Point mutations in an antibody Fv directed at a DtxR-type domain

The target is an HTH DtxR-type domain-containing protein from Bacillota, and the sequence used may represent just one domain of it.

Target sequence: MPLTSSMEDYLEAVLVLQQQKGYARCVDVAELLNVKKPSVSRAVKELSKKKCLLKKDDGTLSLTEQGWQIAQQIYEKHQFFTRQLIEAGVPHDIAAQDACRLEHVISETS

The binder is an antibody Fv of 225 residues, numbered sequentially along each chain, with its residues marked VH or VL.

Starting design: VH: QVQLQQPGAELVKPGASVKLSCKASGYFFTDYNIHWVKQRPGHGLEWIGEINLYFDRINYNEKIQKKATLTADKSSSTAFMQLSSLTSEDSAVYYCARSRFRGGMDVWGAGTTVTVSS VL: DILLTQSPAILSVSPGERVSFSCRASQSAEFFLHWYQQRTNGSPRLLIKYISTLQSGIPSRFSGSGSGTDFTLSINSVESEDIANYYCQQAHAIPSTFGSGTKLEIK

Computed backbone of the complex, before any changes:
């Protein structure tokens, strides 16, 4: 079954945290997405049932190969919009933030 | 075309330092990690470390951490590795390579041959 | 550290034969296992990423398989241009590590 846009955002968050910190925990995902921990717990359960995400014994989250493919596709859209904003003259740090917002809007309307 | 350009050779004296360059072209530099890999004849490939240019995160192989320092200049799309306190054990070819998402290193430089001799 | 053990050190086959390269990890590398070819005097060249994904521009005679701790690179019909050293690499854990390599020779 296809994932919802919010489930895809959770997968992207795990990818980003692993790149940024070298690990991703549920508390890190909650902070990154500005959501409450129960919402993260429910998303992790659903994504595990869909075989996109695993919670390891040490409490960290990992992407399955399927989850990885979804997450990297979403992340590449994010980088594409970041580059477009930089080319339009937006400072790099602001462009990265605004590209995240644009990626969510386009995913919802497409 | 995507390229990582490295100088071909460096001759240095024991105890000195050397700073190796890796100039990227043909892609958005901060989209990829830059890795450094050492190859001595008869010893295979040894991973030195990587720099994530988007998040400015650096990881080192702890066996060689005190030897190497990784930096980058985003404005010139150039990654650097400084090797300090050189000995004959440091004579090798040093490659830079790019990757993303803990993927394969899909583009490699031609390598810089460092020769440490008195 | 994840130790990657490649065996044998040398494979010697006739042209047109199928050959397989073994890579075993001391602990799981999950799916972050990649294969490289290095010809004499050349830089490493990515062949296979994520166990089984063929890199763009690599001939279809190359394939990869395996999971977790056991990985295989295969060439289904060896050509003379395939004479090289072959390395596996894991990118799951820090430090990233390479196998010791297997040299392919053509009889």
């Amino acid at each position: 079954m296809p994932l919802t846009s919010s489930m895809e955002d959770y997968l992207e968050a795990v990818l980003v945290l692993q790149q940024q910190k070298g690990y991703a925990r549920c508390v890190d995902v909650a902070e990154l997405l500005n959501v409450k921990k129960p919402s993260v717990s429910r998303a992790v359960k659903e994504l595990s049932k869909k075989k996109c995400l695993l919670k390891k014994d040490d409490g960290t989250l990992s992407l399955t190969e399927q989850g990885w493919q979804i997450a990297q596709q979403i992340y590449e859209k994010h980088q594409f919009f970041t580059r477009q904003l930089i080319e339009a003259g937006v400072p790099h740090d602001i462009a990265a933030q605004d590209a995240c917002r644009l990626e969510h809007v386009i995913s919802e309307t497409s | 075309q995507v390229q990582l350009q490295q100088p071909g050779a460096e001759l240095v004296k024991p105890g000195a330092s050397v700073k190796l360059s890796c100039k990227a072209s043909g892609y958005f530099f901060t989209d990829y990690n830059i890795h450094w890999v050492k190859q001595r004849p008869g010893h295979g490939l040894e991973w030195i470390g990587e720099i994530n240019l988007y998040f400015d995160r650096i990881n080192y192989n702890e066996k060689i951490q005190k030897k190497a320092t990784l930096t980058a200049d985003k404005s010139s799309s150039t990654a650097f590795m400084q090797l300090s306190s050189l000995t004959s054990e440091d004579s090798a070819v040093y490659y830079c390579a790019r990757s993303r998402f803990r993927g394969g290193m899909d583009v490699w430089g031609a390598g810089t041959t460092v020769t440490v001799s008195s | 550290d994840i130790l990657l053990t490649q065996s044998p050190a040398i494979l010697s086959v006739s042209p047109g034969e199928r050959v397989s390269f073994s890579c075993r990890a001391s602990q799981s590398a999950e799916f972050f296992l990649h294969w490289y070819q290095q010809r004499t005097n050349g830089s490493p060249r990515l062949l296979i990423k994520y166990i089984s994904t063929l890199q763009s521009g690599i001939p279809s005679r190359f394939s990869g398989s395996g999971s977790g701790t056991d990985f295989t690179l295969s060439i289904n019909s060896v050509e003379s241009e395939d004479i090289a050293n072959y390395y596996c690499q894991q990118a799951h854990a820090i430090p990233s590590t390479f196998g010791s390599g297997t040299k392919l020779e053509i009889k």

The site on the target is mostly helical. It takes in the stretch from L15 to K21 and a face running through E65, W68, Q72, Y75, Q79 and R83, along with nearby loop and strand residues such as T64 and K56. All structures and binding effects described here are computed, and confirming them would take experiments. Each round tests a mutation against the parent sequence, meaning the best design so far.

Round 1 tests VH R100F in CDR-H3, and the predicted call is worse. In the parent sequence, VH R100 forms a salt bridge with target E76 and a hydrogen bond to target Q79. Phenylalanine can do neither, and the mutant cannot be placed on the target with confidence. The cause could be the lost polar contacts or a rigid ring that fits poorly beside these polar residues; this round cannot separate the two.

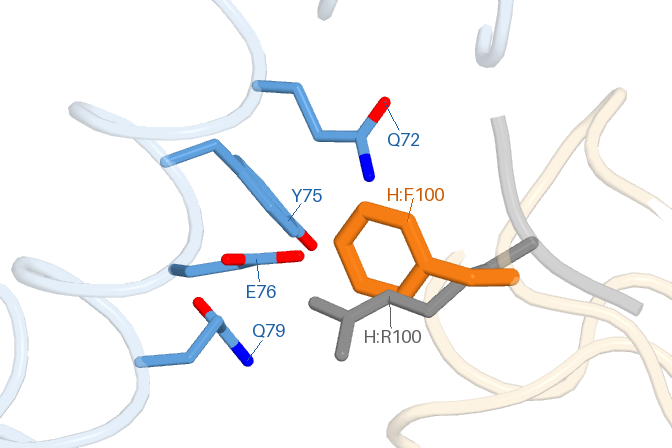
VH R100F near target Q72, Y75, E76 and Q79, with the old side chain in gray, the new one in orange and target residues in blue. Each close-up shows one of several predicted models, with close polar atoms joined by dashes; the discussion ignores those that don't recur across predictions.

In round 2, the predicted outcome of VL F31L in CDR-L1 is a loss of binding. The original ring lies against target T64, E65 and W68, whereas the leucine variant has no reliable binding arrangement. Leucine is still hydrophobic, so the patch probably needs the broad, flat surface of an aromatic side chain.

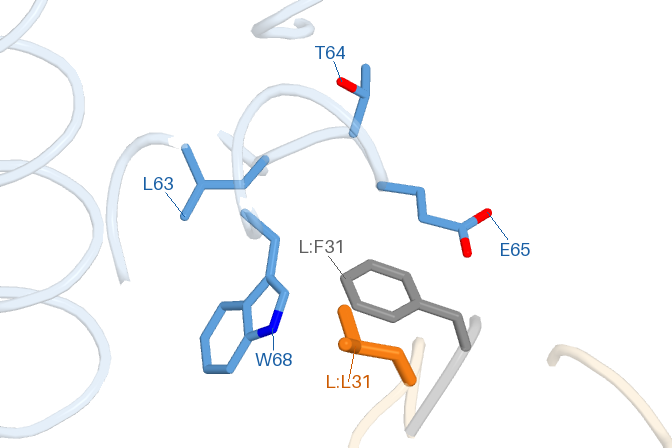
VL F31L beside target L63, T64, E65 and W68.

If VH N52T is introduced into CDR-H2, as in round 3, binding is expected to weaken. VH N52 only grazes target Q19, yet with threonine the modelled complex becomes uncertain. So light a contact does not explain the loss, although a side chain branched close to the backbone might disturb the loop.

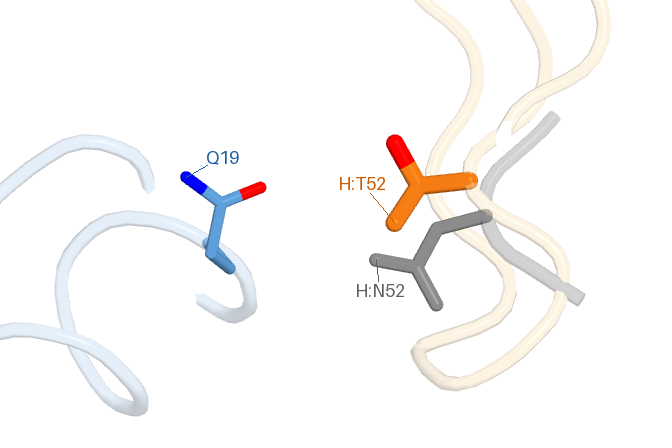
VH N52T beside target Q19.

In round 4, the complex bearing VH F28L in CDR-H1 is predicted to be far looser than with the parent sequence. VH F28 rests against target R83, and no dependable arrangement emerges with leucine. An aromatic face suits the flat, charged end of an arginine, and an aliphatic side chain may be a poor substitute.

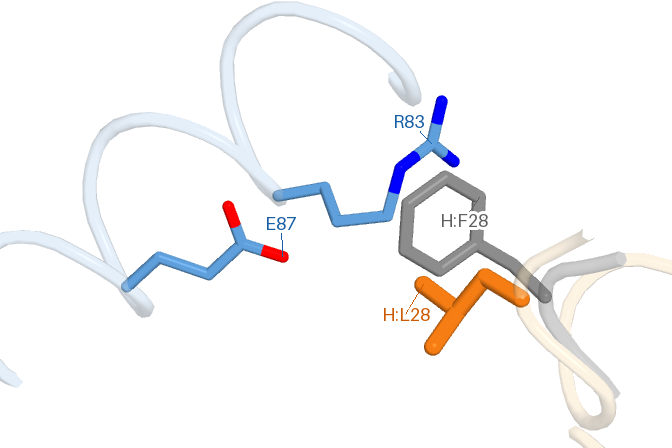
VH F28L near target R83 and E87.

In round 5, VH Y54S in CDR-H2 leaves the predicted hold on the target tighter. The tyrosine makes only marginal contact with target Y75 and H92, and the serine is similarly marginal against target Y75 and Q79. The larger changes occur elsewhere: VH F55 gains contact with target Y75, VH F101 picks up target Q19 while releasing Q72, and VL Y50 gains a hydrogen bond to target Q72. VH R57 loses its contacts with target K21. Removing a bulky ring that contributes little may let its neighbours settle more favourably. VH Y54S is carried forward.

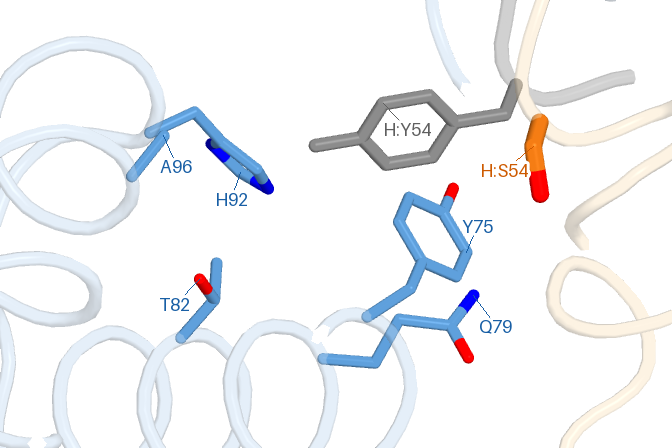
VH Y54S near target Y75, Q79, T82, H92 and A96.

Round 6 tests VH R57D in CDR-H2, and the predicted call is far worse. In the current parent sequence, the arginine forms hydrogen bonds to the backbone of target Q18 and Q19. With aspartate, the position of the Fv is no longer well defined. Backbone carbonyls near the end of a helix favour hydrogen bond donors and positive charge, so a short, negative side chain is probably a mismatch.

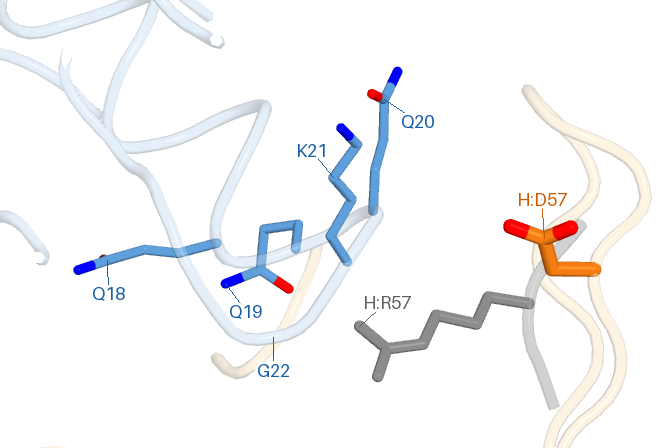
VH R57D beside the target stretch from Q18 to G22.

In round 7, the predicted outcome of VH F101L in CDR-H3 is no real change in binding. The phenylalanine sits among target L15, Q19, W68 and Y75, and leucine keeps these contacts while adding target Q72. This largely hydrophobic patch appears to accept a sizeable nonpolar side chain without requiring a ring. The parent sequence retains VH F101.

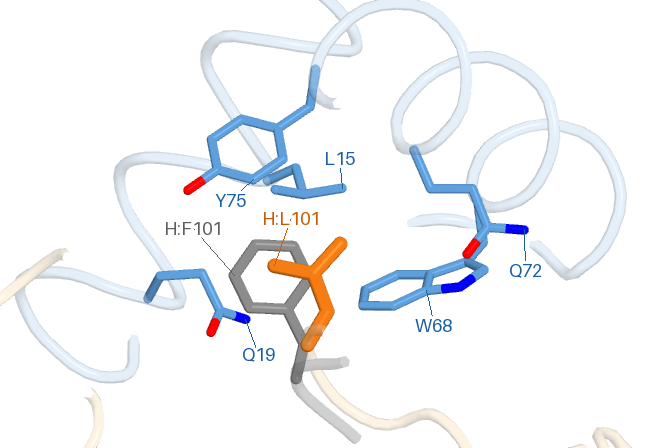
VH F101L among target L15, Q19, W68, Q72 and Y75.

If VH R57Q is introduced, as in round 8, binding is expected to weaken. The arginine's hydrogen bonds to the backbone of target Q18 and Q19 give way to a glutamine that lies against target Q20 and bonds to its backbone. Glutamine can still donate hydrogen bonds, which may be why it fares less badly than aspartate, but it lacks the reach and charge of arginine.

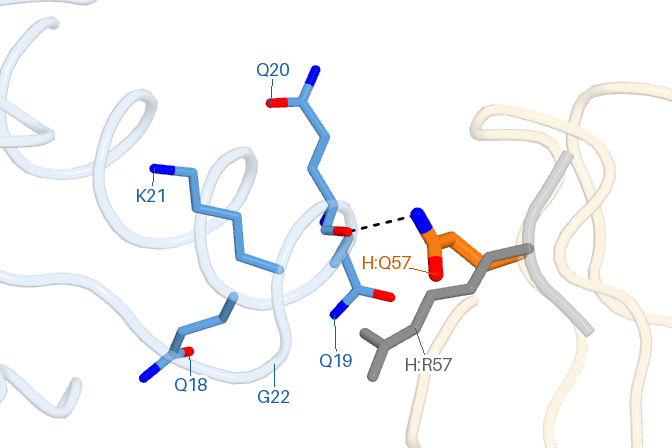
VH R57Q beside target Q18, Q19, Q20, K21 and G22.

In round 9, the complex bearing VL F31R is predicted to be far looser than with the parent sequence. The ring that covers target T64, E65 and W68 is replaced by a flexible, charged chain, and the model finds no convincing placement. Although target E65 could in principle pair with arginine, this result and the leucine result together suggest that aromatic packing matters more here.

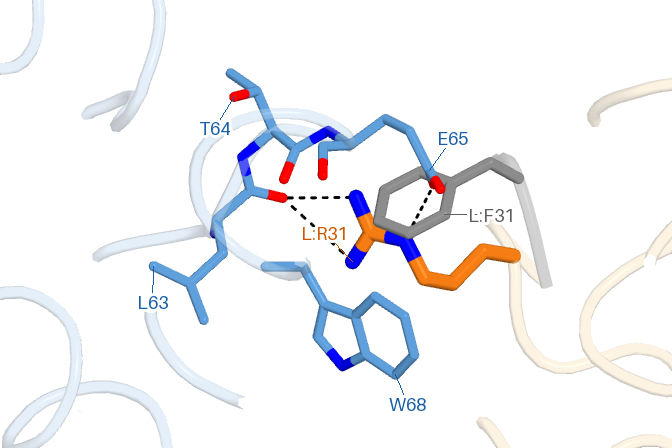
VL F31R beside target L63, T64, E65 and W68.

In round 10, VH D31V in CDR-H1 leaves the predicted hold on the target much looser. The aspartate forms a salt bridge with target R83 and a hydrogen bond to target Q79. Valine supports neither interaction, and the binding geometry becomes uncertain. The likely reason is that a nonpolar group now faces target R83 where its counter-charge used to be.

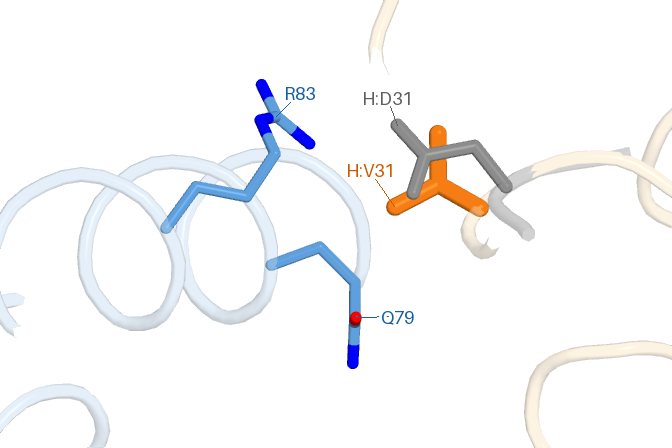
VH D31V beside target Q79 and R83.

Round 11 tests VH R102S in CDR-H3, and the predicted call is no difference. Arginine and serine both contact target W68, and in the mutant VH F101 also reaches target Q72. Neither the length nor the charge of the arginine seems essential at this position. With no clear gain, the parent sequence keeps VH R102.

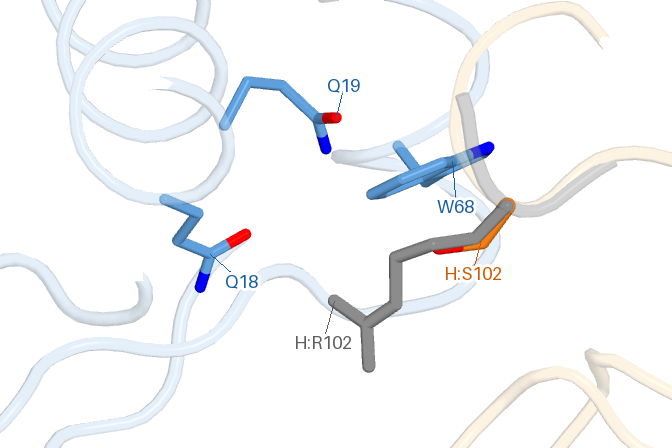
VH R102S near target Q18, Q19 and W68.

In round 12, the predicted outcome of VL F32R in CDR-L1 is a large loss of binding. VL F32 lies against target W68, and the arginine variant yields no trustworthy complex. Arginine can stack on tryptophan in other settings, but here the cost of shielding its charge from water, or the loss of the ring's shape, may outweigh that benefit.

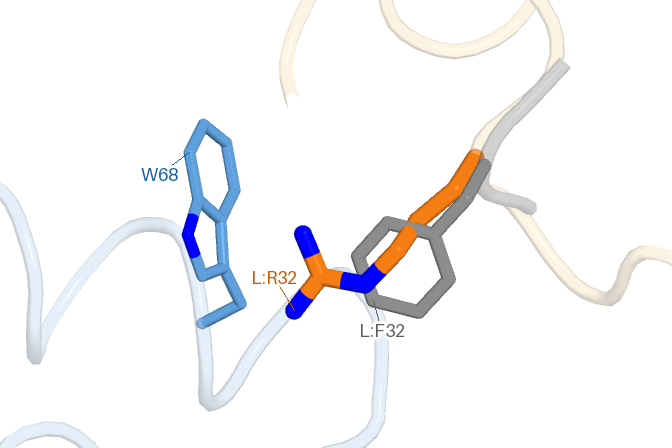
VL F32R beside target W68.

If VH R100G is introduced, as in round 13, binding is expected to improve. Glycine gives up the salt bridge to target E76 and the hydrogen bond to target Q79, and makes no persistent contact of its own. Elsewhere, VH T30 gains a hydrogen bond to target R83, and VH F101 gains target Q18 while losing Y75. The hydrogen bonds from VH D31 to target Q79 and from VL Y50 to target Q72 also disappear.

This exchange of contacts does not readily explain the gain. One inference is that CDR-H3 benefits from less bulk or more backbone freedom. That would also fit round 1, where the rigid ring, more than the missing salt bridge, may have been the problem. VH R100G joins VH Y54S in the parent sequence.

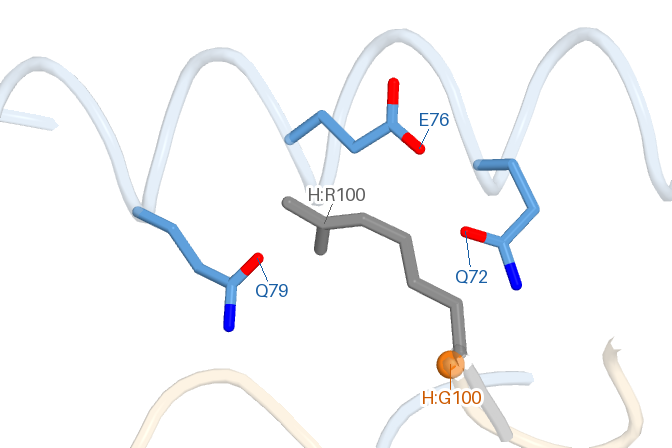
VH R100G near target Q72, E76 and Q79.

In round 14, the complex bearing VH N33L in CDR-H1 is predicted to be tighter than with the parent sequence. Neither asparagine nor leucine makes lasting contact with the target, so the contacts offer no explanation. Leucine might improve packing within the Fv and steady the binding loops. The mutation is carried forward, making the parent sequence VH N33L/Y54S/R100G.

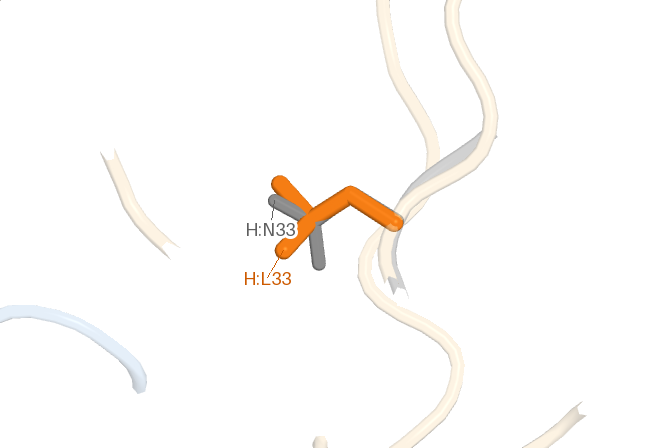
VH N33L, with no target residue close enough to be drawn.

In round 15, VH F101V leaves the predicted hold on the target much looser. The phenylalanine now touches target L15, Q18, Q19 and W68, of which valine retains only Q19. Since leucine was tolerated in an earlier parent sequence, the problem is probably reach: valine appears too short to meet the hydrophobic surface of target L15 and W68.

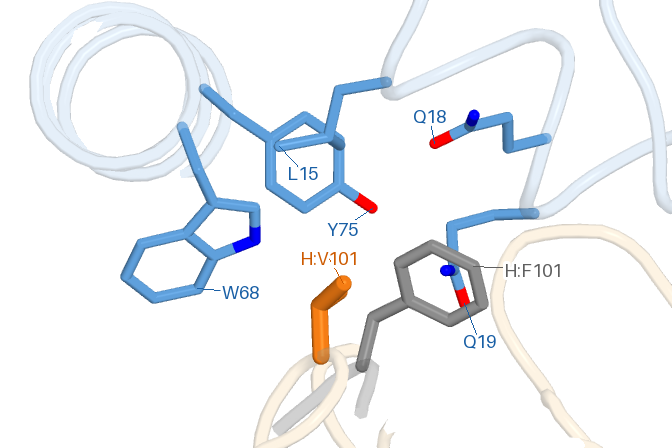
VH F101V among target L15, Q18, Q19, W68 and Y75.

Round 16 tests VH F55L in CDR-H2, and the predicted call is far worse. The ring spans target V16, Q19, Q20 and Y75, whereas leucine holds on to the glutamines but loses V16 and Y75. VH R57 also moves from target K21 to the backbone of Q20, and VH F101 loses target L15. The full ring seems necessary to bridge the two helical segments, and it may help keep neighbouring binder residues in place.

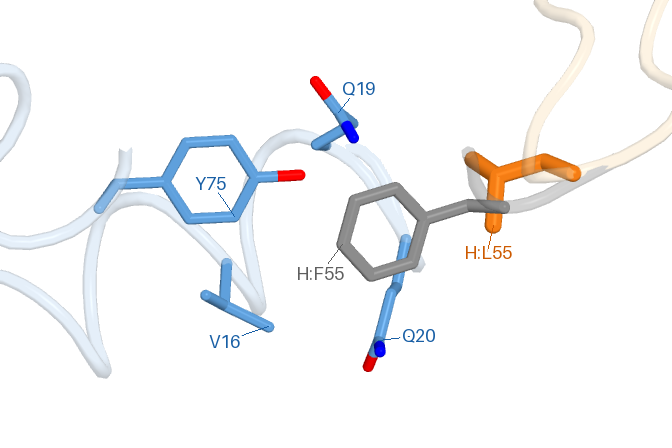
VH F55L among target V16, Q19, Q20 and Y75.

In round 17, the predicted outcome of VH R57S is a loss of binding. In this parent sequence, the arginine bonds to the backbone of target Q18 and K21 and lies along K21. Serine merely brushes target Q19. Together with the aspartate and glutamine results, this suggests that the position needs a long, positively charged hydrogen bond donor.

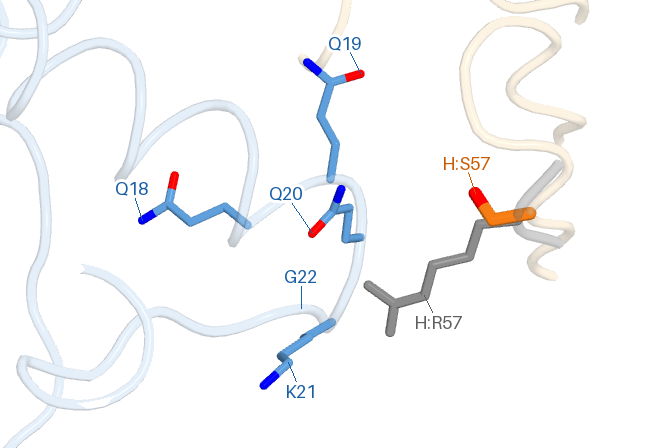
VH R57S beside the target stretch from Q18 to G22.

If VH F28N is introduced, as in round 18, binding is expected to weaken. Asparagine remains in contact with target R83, as phenylalanine does, so the identity of the partner does not account for the loss. Its small amide probably offers the arginine a poorer surface than an aromatic ring, in line with the leucine result at this position.

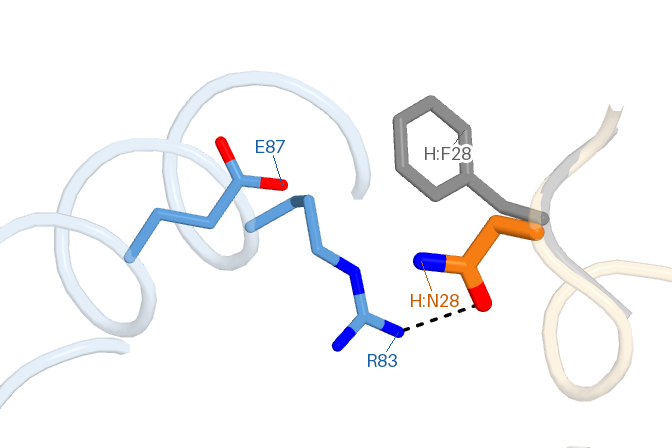
VH F28N near target R83 and E87.

The best design overall is VH N33L/Y54S/R100G, with VL unchanged. It is predicted to bind far better than the starting design, and its interface is modelled with confidence.

Final design: VH: QVQLQQPGAELVKPGASVKLSCKASGYFFTDYLIHWVKQRPGHGLEWIGEINLSFDRINYNEKIQKKATLTADKSSSTAFMQLSSLTSEDSAVYYCARSGFRGGMDVWGAGTTVTVSS VL: DILLTQSPAILSVSPGERVSFSCRASQSAEFFLHWYQQRTNGSPRLLIKYISTLQSGIPSRFSGSGSGTDFTLSINSVESEDIANYYCQQAHAIPSTFGSGTKLEIK

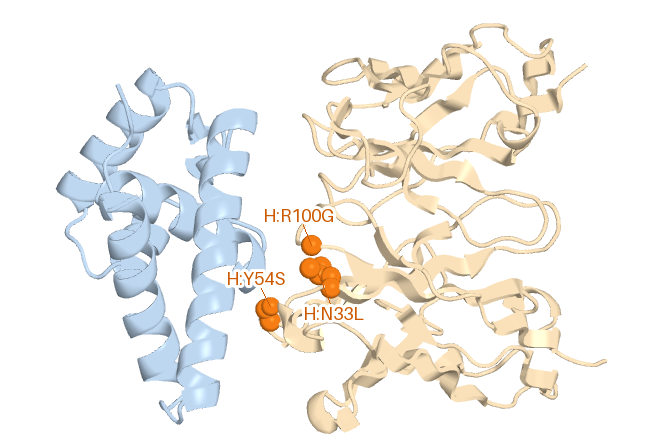
The whole final complex, with the target in pale blue, the binder in pale orange and the side chains that differ from the start as orange spheres.

For this target, the predictions favour a mainly aromatic interface flanked by specific polar contacts. VL F31 and VL F32 cover target W68, with VL F31 extending to target T64 and E65, and VH F55 bridges target V16, Q19, Q20 and Y75. VH 101 needs a nonpolar side chain long enough to reach target L15 and W68, such as phenylalanine or leucine. Target R83 is best met by an aromatic ring at VH 28 together with an acid at VH 31. The target backbone at Q18 and K21 favours arginine at VH 57, and asparagine is preferred over threonine at VH 52, where it forms a hydrogen bond to target Q19 in the final model.

The predicted gains come from positions with little or no direct contact in the final design: serine at VH 54, glycine at VH 100 and leucine at VH 33. VH 102 tolerates either arginine or serine. The predictions argue against aromatic bulk at VH 54 and VH 100, leucine in place of the rings at VH 28, VH 55 and VL 31, and arginine at VL 31 or VL 32. They also disfavour valine at VH 31 or VH 101, and a shorter or acidic side chain at VH 57.